# Side-chain swaps in a minibinder against an archaeal nucleotidyl transferase domain

The binder covered a surface where tyrosines and acidic residues on a helix lay beside a loop bearing two phenylalanines, a short strand and an aspartate-rich loop. This surface belonged to the target, an archaeal polymerase nucleotidyl transferase domain-containing protein.

Target sequence: MLRLMGRLWKVLANFRDRVLKDLGDRINAIVVYGSVARGEYRDDSDIDVLIVGSDKEIKSKVSEISYEIDYENNFETFITPVYYTREEIEHRVKVGSPFIYEVLKDGVVLYDDGTFKGIREKMLGARR

Starting binder, 64 residues: QDEREVVRAVMDYLRENSSGGIRADARRIFEDEDARERLVELVRARRPDFTAEEILAALERLVS

Predicted complex (target, then binder):
């Protein structure tokens, strides 16, 4: 358990660092969700990651980075990125997307420039 | 022959058609002859230069 979690989080830190190195301030947030975020992961689980960014053009580069990492570790992991622009995630919150609400509730933040926190507070604060 | 490109093409197919897990989907396809034929057909529709043998070898790598 702890050894698998240690390797998993090293892979995730590498992914975060490469994405930020290559794409910089075009990235607003990187958030782990799904079974990994809930502590329910297994060897055959994907690593589900939401990336929020400034524009649609970087989606393919994010996907490329995830593939490179999986290839380099002989597919011990499968990183599955989901990419939204800030506008897209804000819209999905507005329309009540169950997926985005699940990520906002359960997600483990690897990087956030304040965008994800602001969206989460807006959603949760609307209940007041 | 670029093994990385073939593996990438299989991965792209799995991500586009994923129902929940890439490795689980890869194993399901690997164990089902009809699913393997469909994978080969669909990958080759985009990359006709890849052979069935190359595609199935890439799939096998993903399930091991």
């Amino acid at each position: 358990m702890l050894r698998l979690m240690g390797r998993l989080w090293k892979v995730l830190a590498n992914f975060r660092d490469r994405v930020l190195k290559d794409l910089g301030d075009r990235i607003n947030a990187i958030v782990v969700y799904g079974s990994v975020a809930r502590g329910e992961y297994r060897d055959d689980s994907d690593i589900d990651v939401l990336i929020v960014g400034s524009d649609k053009e970087i989606k393919s580069k994010v996907s490329e980075i995830s593939y490179e990492i999986d290839y380099e570790n002989n597919f011990e992991t499968f990183i599955t990125p989901v990419y939204y622009t800030r506008e897209e995630i804000e819209h999905r919150v507005k329309v009540g997307s169950p997926f985005i609400y699940e990520v906002l509730k359960d997600g483990v933040v690897l990087y956030d420039d304040g965008t994800f926190k602001g969206i989460r507070e807006k959603m949760l604060g609307a209940r007041r | 022959q670029d093994e990385r490109e073939v593996v990438r093409a299989v991965m792209d197919y799995l991500r586009e058609n994923s129902s929940g897990g890439i490795r689980a989907d890869a194993r399901r396809i690997f164990e089902d002859e009809d699913a393997r034929e469909r994978l080969v057909e669909l990958v080759r529709a985009r990359r006709p230069d890849f052979t069935a043998e190359e595609i199935l070898a890439a799939l096998e790598r993903l399930v091991s």

The binder's first helix ran across target Tyr67 and Tyr71, its second reached target Asp46 and Phe78, and its fourth covered target Phe75. None of these binders was made or tested, so all structures and binding effects are predictions. Each mutant was built from and compared with the parent sequence, meaning the best design up to that point.

1. The swap R61V, in the fourth helix, reduced predicted binding. Arg61 had rested against target Tyr71 and Phe75, rings that a short valine may have been unable to reach. The mutant could not be placed reliably on the target and was dropped.

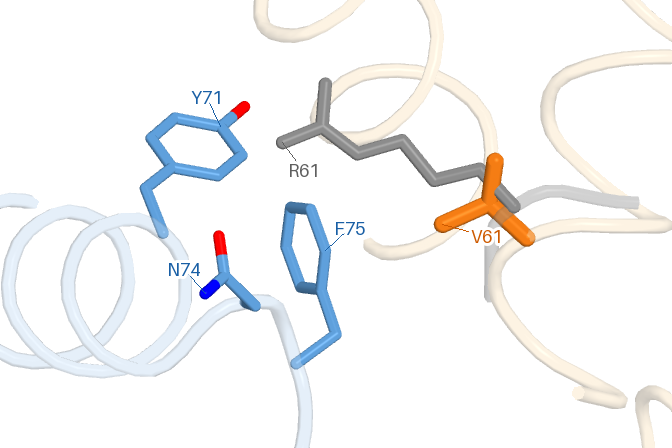
R61V beside target Tyr71, Asn74 and Phe75, with the old side chain gray, the new one orange and target residues blue. Throughout, dashed lines are the polar contacts of just the one model drawn; the text follows the consensus of the predictions, so the two can differ.

2. Predicted affinity was lower with R4E and G21Y. In the first helix, Arg4 had touched target Tyr71 and made a backbone hydrogen bond to Tyr67, while the binder's loop residue Gly21 grazed target Asp46. No dependable complex emerged, perhaps because glutamate faced an acidic helix or tyrosine crowded the loop.

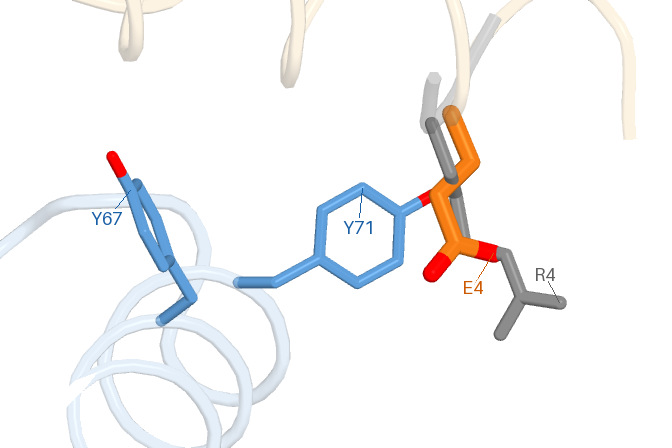
R4E with target Tyr67 and Tyr71.

3. Y13F and R15K, both in the first helix, left predicted binding essentially unchanged. Position 13 made no lasting target contact with either ring. Lys15 kept the hydrogen bond to the backbone of target Ile79 but lost the salt bridge to Asp70, which suggested that the bridge was dispensable here. The parent sequence stayed.

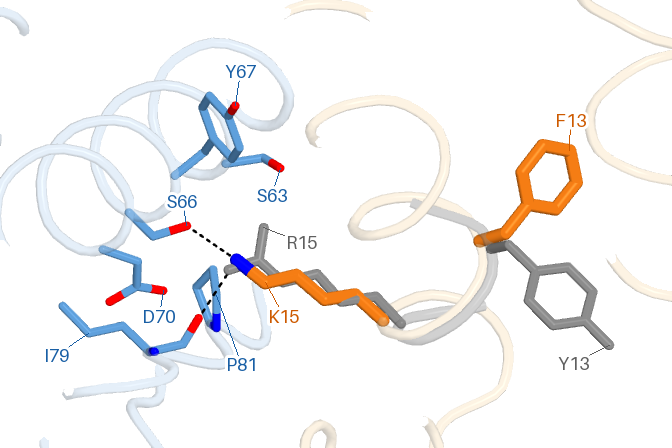
R15K and Y13F, with target residues including Asp70 and Ile79.

4. With R4Y, predicted affinity increased greatly. Tyr4 kept the backbone hydrogen bond to target Tyr67 and lay against both Tyr67 and Tyr71, where arginine had leaned only on Tyr71. Binder Val7 also gained contact with target Tyr67, and binder Arg8 a hydrogen bond to target Ser63. An aromatic ring probably suited this pair of tyrosines, and the mutant became the parent sequence.

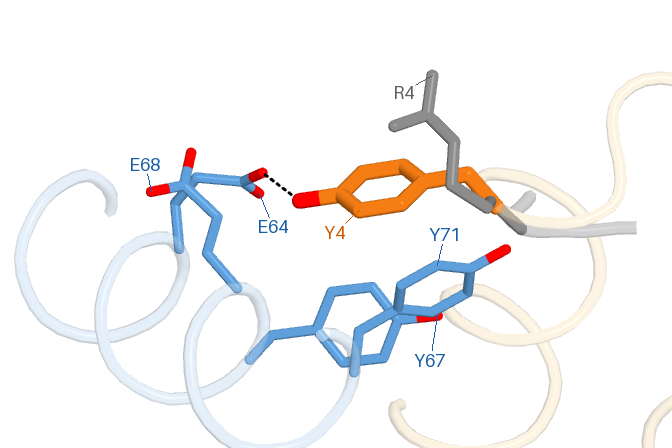
R4Y among target Glu64, Tyr67, Glu68 and Tyr71.

5. Y4F was predicted to be very harmful. The swap removed only the hydroxyl from the ring facing target Tyr67 and Tyr71, yet the binder's position became uncertain. A polar tip may have suited the acidic surroundings, but Tyr4's hydrogen bond had used its backbone, so the contacts did not explain the loss.

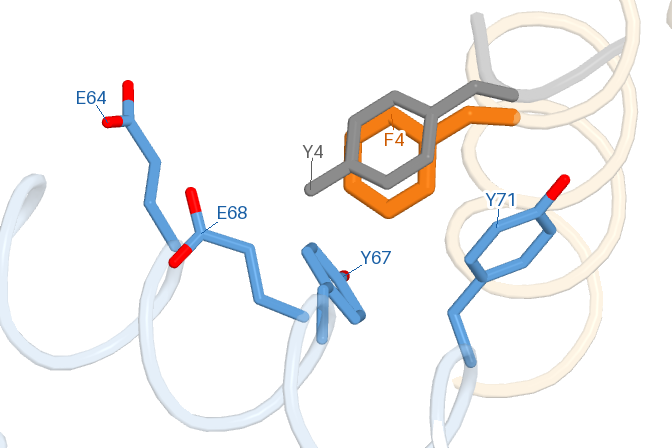
Y4F among target Glu64, Tyr67, Glu68 and Tyr71.

6. Together, R15K and R23V sharply reduced predicted binding. Arg15 had bonded to target Asp70, Ile79 and Thr80, while Arg23, in the second helix, bonded to the backbone of target Phe75 and touched Phe78. No reliable complex was found. Since Lys15 had been tolerated earlier, the short valine was the likelier cause.

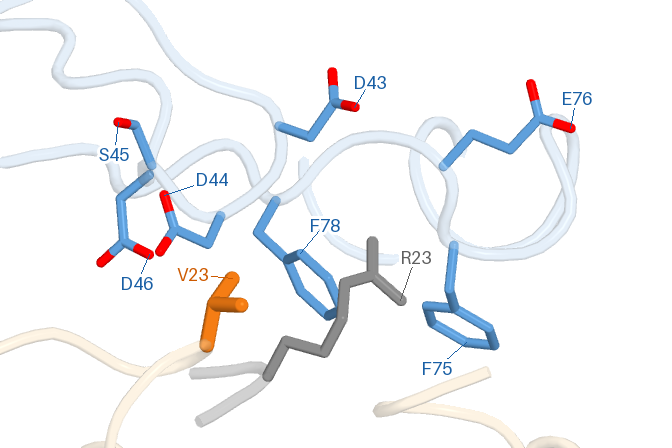
R23V with target residues including Asp43, Phe75 and Phe78.

7. Predicted affinity was much lower for E3I with R61Q. Glu3, in the first helix, had only brushed target Tyr71, whereas Arg61 had contacted target Tyr71 and Phe75 and hydrogen-bonded to Asn74. Position 61 seemed to have more to lose, but the mutant's placement was uncertain and neither swap was tried alone.

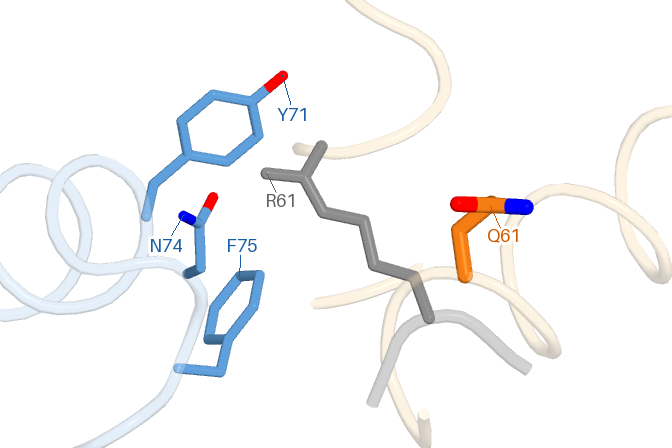
R61Q laid onto the earlier design's pose, with target Tyr71, Asn74 and Phe75.

8. V7F with R15T was predicted to be strongly harmful. Val7, in the first helix, had sat against target Tyr67 and Phe75, where phenylalanine may have been too bulky. Threonine was probably too short to reach target Asp70 and Ile79. There was no trustworthy structure to check either idea against.

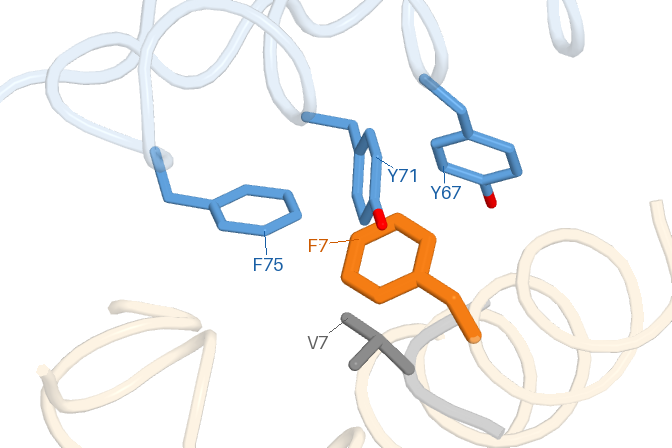
V7F beside target Tyr67, Tyr71 and Phe75.

9. Predicted affinity decreased steeply with E3R and Y4R. Arg3 found no steady partner. Arg4 retained the backbone hydrogen bond and the contact with target Tyr71 but no longer lay against Tyr67, and binder Arg8 lost its bond to target Ser63. This mirrored the fourth mutant, pointing to the missing tyrosine.

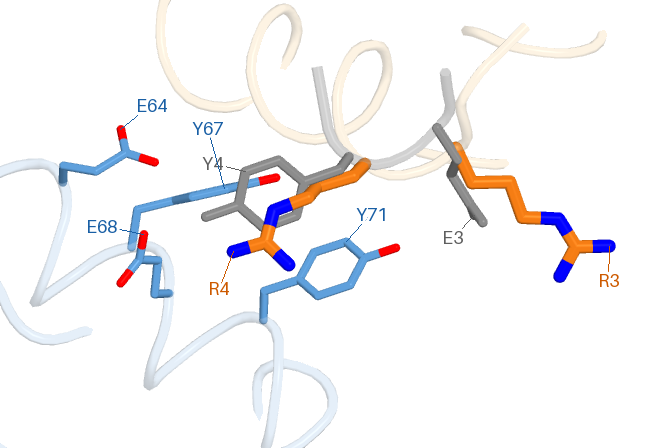
Y4R and E3R with target Glu64, Tyr67, Glu68 and Tyr71.

10. The pair V7I and R23K reduced predicted binding. Ile7 touched target Tyr71 instead of Tyr67, and Lys23 stayed on target Phe78 but lost the bond to the Phe75 backbone. Binder Tyr4 and Arg8 lost their backbone bonds to target Tyr67. New contacts, including binder Tyr4 with target Glu68, apparently did not compensate.

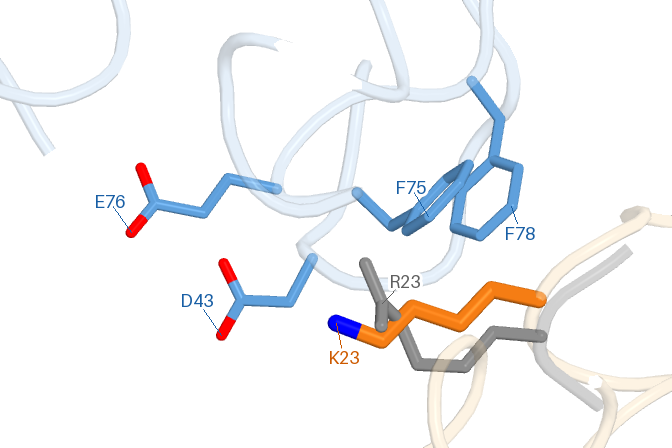
R23K near target Asp43, Phe75, Glu76 and Phe78.

11. G21V combined with R23E gave far lower predicted affinity. Glutamate could not donate arginine's hydrogen bond to the backbone of target Phe75, and its charge probably repelled the nearby aspartates. Valine may also have strained the binder's loop. The way this mutant would dock remained unresolved.

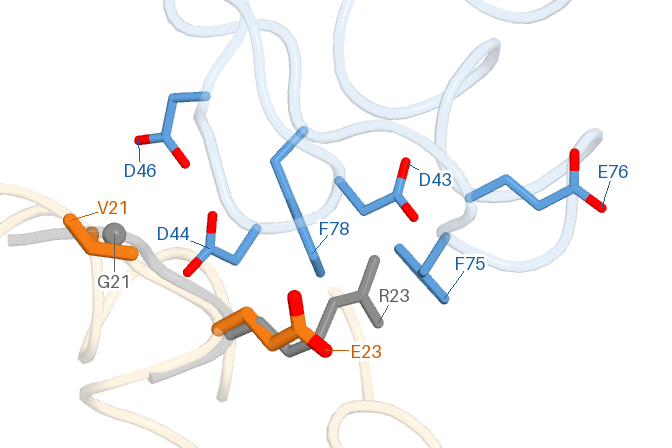
R23E and G21V laid onto the earlier design's pose, with target residues including Asp43, Asp44 and Asp46.

12. Predicted binding was improved by V7S and L62M. Ser7 met target Tyr71 and Phe75, where valine had met Tyr67 and Phe75. Met62, in the fourth helix, covered target Phe75 and Phe78 as leucine had. Binder Met11 gained contact with target Phe75, and binder Arg15 traded a bond to target Thr80 for one to Ser66. A smaller residue and a more flexible one may have let the helices settle, and both were carried forward.

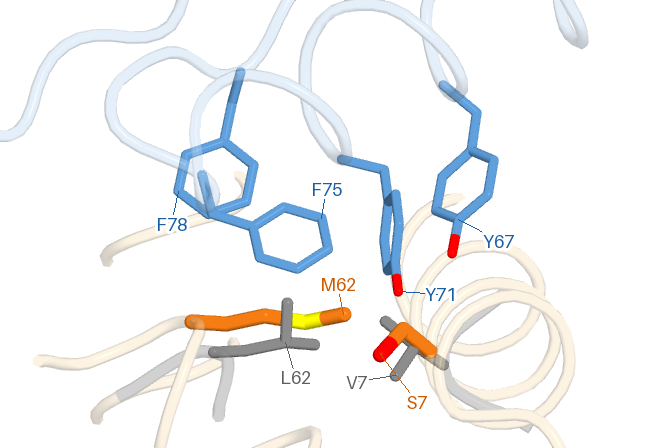
V7S and L62M with target Tyr67, Tyr71, Phe75 and Phe78.

13. On its own, R23V greatly decreased predicted affinity. Arg23 had hydrogen-bonded to the backbones of target Asp43, Phe75 and Glu76. Valine touched target Asp44 and Phe78 and made a backbone bond to Asp46, but its side chain could donate no hydrogen bond, which likely accounted for the drop.

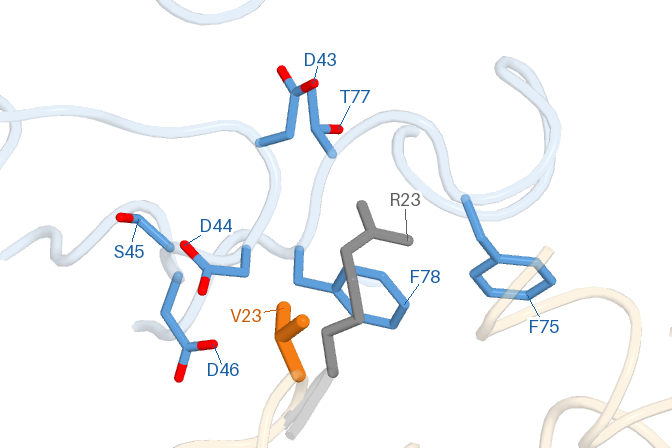
R23V with target residues including Asp44, Asp46 and Phe78.

14. R61D and M62V were predicted to be very harmful as a pair. Arg61 had bonded to target Asn74, and Met62 had covered target Phe75 and Phe78. The mutant had no convincing placement, possibly because both side chains were shorter and one brought negative charge toward an acidic surface.

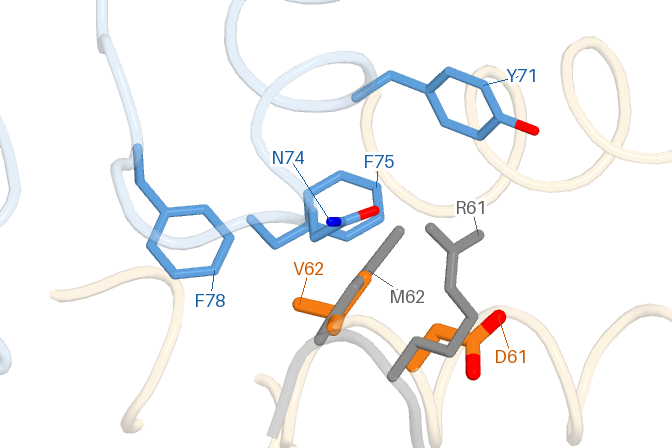
M62V and R61D with target Tyr71, Asn74, Phe75 and Phe78.

15. The first-helix swaps E3W and M11W were predicted to be harmless, with no clear gain. Trp3 only skimmed the target's tyrosines. Trp11 kept methionine's contacts with target Tyr67, Phe75 and Phe78, reached Ser66 and hydrogen-bonded to Asp70, while binder Arg15 lost its bond to target Ser66. These changes may have cancelled out, and neither swap was kept.

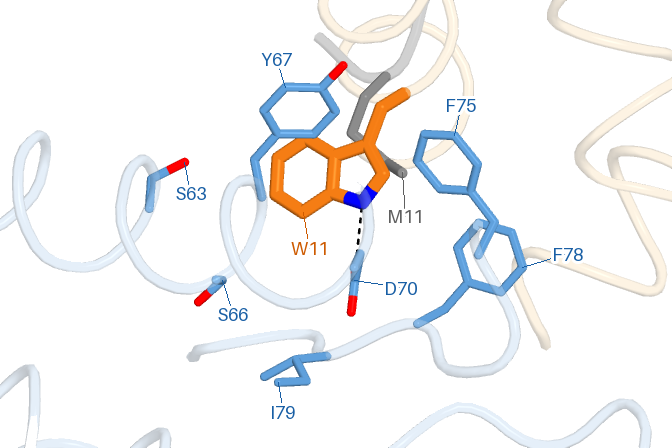
M11W among target residues including Tyr67, Asp70, Phe75 and Phe78.

16. Predicted binding was severely reduced by E3R with S7R. Glu3 had been peripheral, but Ser7 had sat against target Tyr71 and Phe75, probably leaving little room for arginine. No reliable complex was available to confirm the crowding.

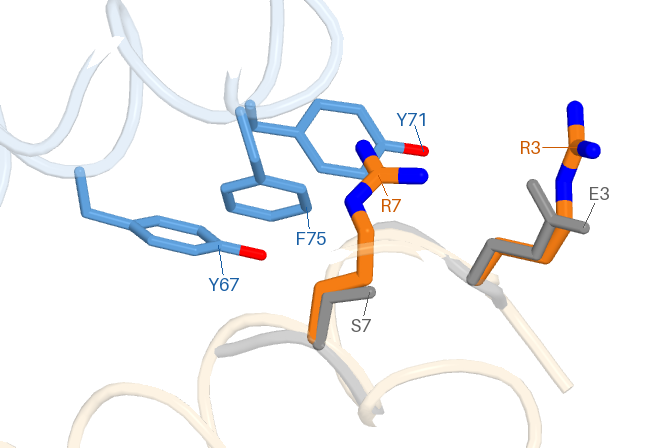
S7R and E3R laid onto the earlier design's pose, with target Tyr67, Tyr71 and Phe75.

17. With I22V and R23K, both in the second helix, predicted affinity was higher. Val22 kept its backbone bond to target Asp46 and its contact with Phe78, but no longer pressed against Asp46. Lys23 gave up the bonds to target Phe75 and Glu76, kept the one to Asp43, and added contact with Asp44 and a backbone bond to Asp46. Binder Arg27 formed a salt bridge with target Asp43. A closer fit to the acidic loop seemed likely, although the tenth mutant suggested that lysine's value depended on its neighbors. Both swaps entered the parent sequence.

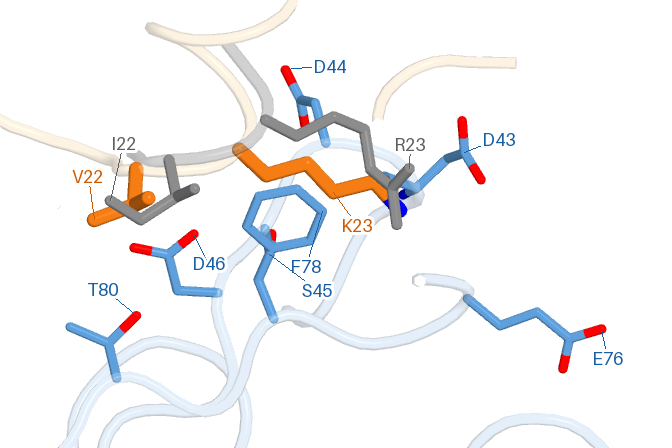
R23K and I22V with target residues including Asp43, Asp44, Asp46 and Phe78.

18. K23Y lowered predicted affinity by a wide margin. Tyrosine still met target Asp44, Asp46 and Phe78, but target Asp43 lost both its hydrogen bond from position 23 and its salt bridge with binder Arg27. The acidic loop appeared to favor a positive charge here.

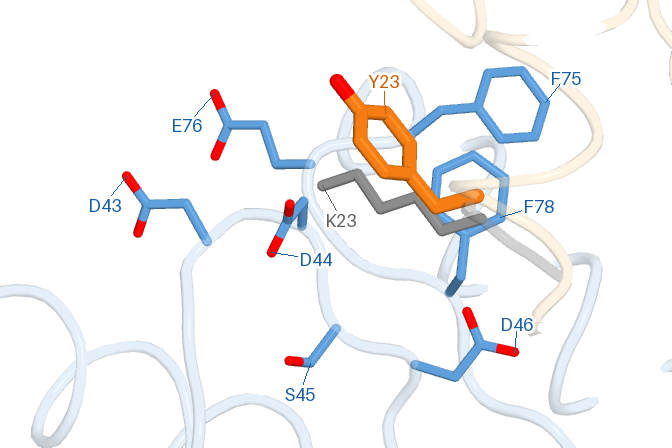
K23Y with target residues including Asp43, Asp44 and Phe78.

19. The reversions S7V and M62L reduced predicted binding. Val7 touched target Tyr67 and Phe75 but lacked serine's contact with Tyr71, while Leu62 met the same phenylalanines as methionine. This agreed with the twelfth mutant, again without separating the two swaps, and Ser7 and Met62 stayed.

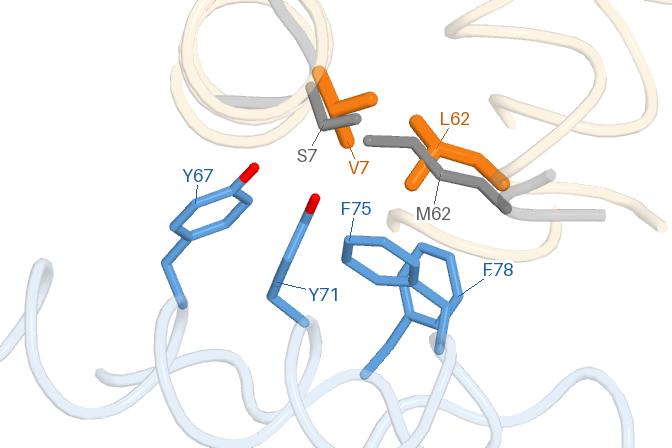
S7V and M62L with target Tyr67, Tyr71, Phe75 and Phe78.

The best design was the seventeenth mutant, which carried R4Y, V7S, I22V, R23K and L62M. Its interface was modelled with confidence, and its predicted affinity was far higher than that of the starting binder.

Final sequence: QDEYEVSRAVMDYLRENSSGGVKADARRIFEDEDARERLVELVRARRPDFTAEEILAALERMVS

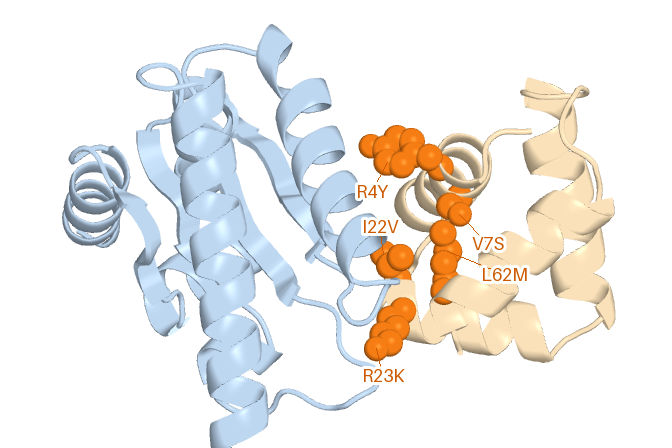
The final complex, with the target pale blue, the binder pale orange and side chains that differ from the start as orange spheres.

Against the target's aromatic patch, the predictions favored tyrosine at binder position 4, lying on target Tyr67 and Tyr71, and a small serine at 7 paired with a flexible methionine at 62 around target Phe75. Position 11 accepted a large hydrophobic side chain, either methionine or tryptophan, and a long basic residue at 15 reached the backbone of target Ile79. At the target's acidic loop, they favored a positive hydrogen-bond donor at binder position 23, best as lysine alongside Val22, with Arg27 bridging to target Asp43.

The predictions argued against phenylalanine or arginine at 4 and valine or tyrosine at 23. They also disfavored shortening Arg61, although it made no steady contact in the final complex. Bulky residues at 7, replacements for Gly21 and added negative charge facing this acidic surface looked unfavorable too, but that evidence came only from paired swaps.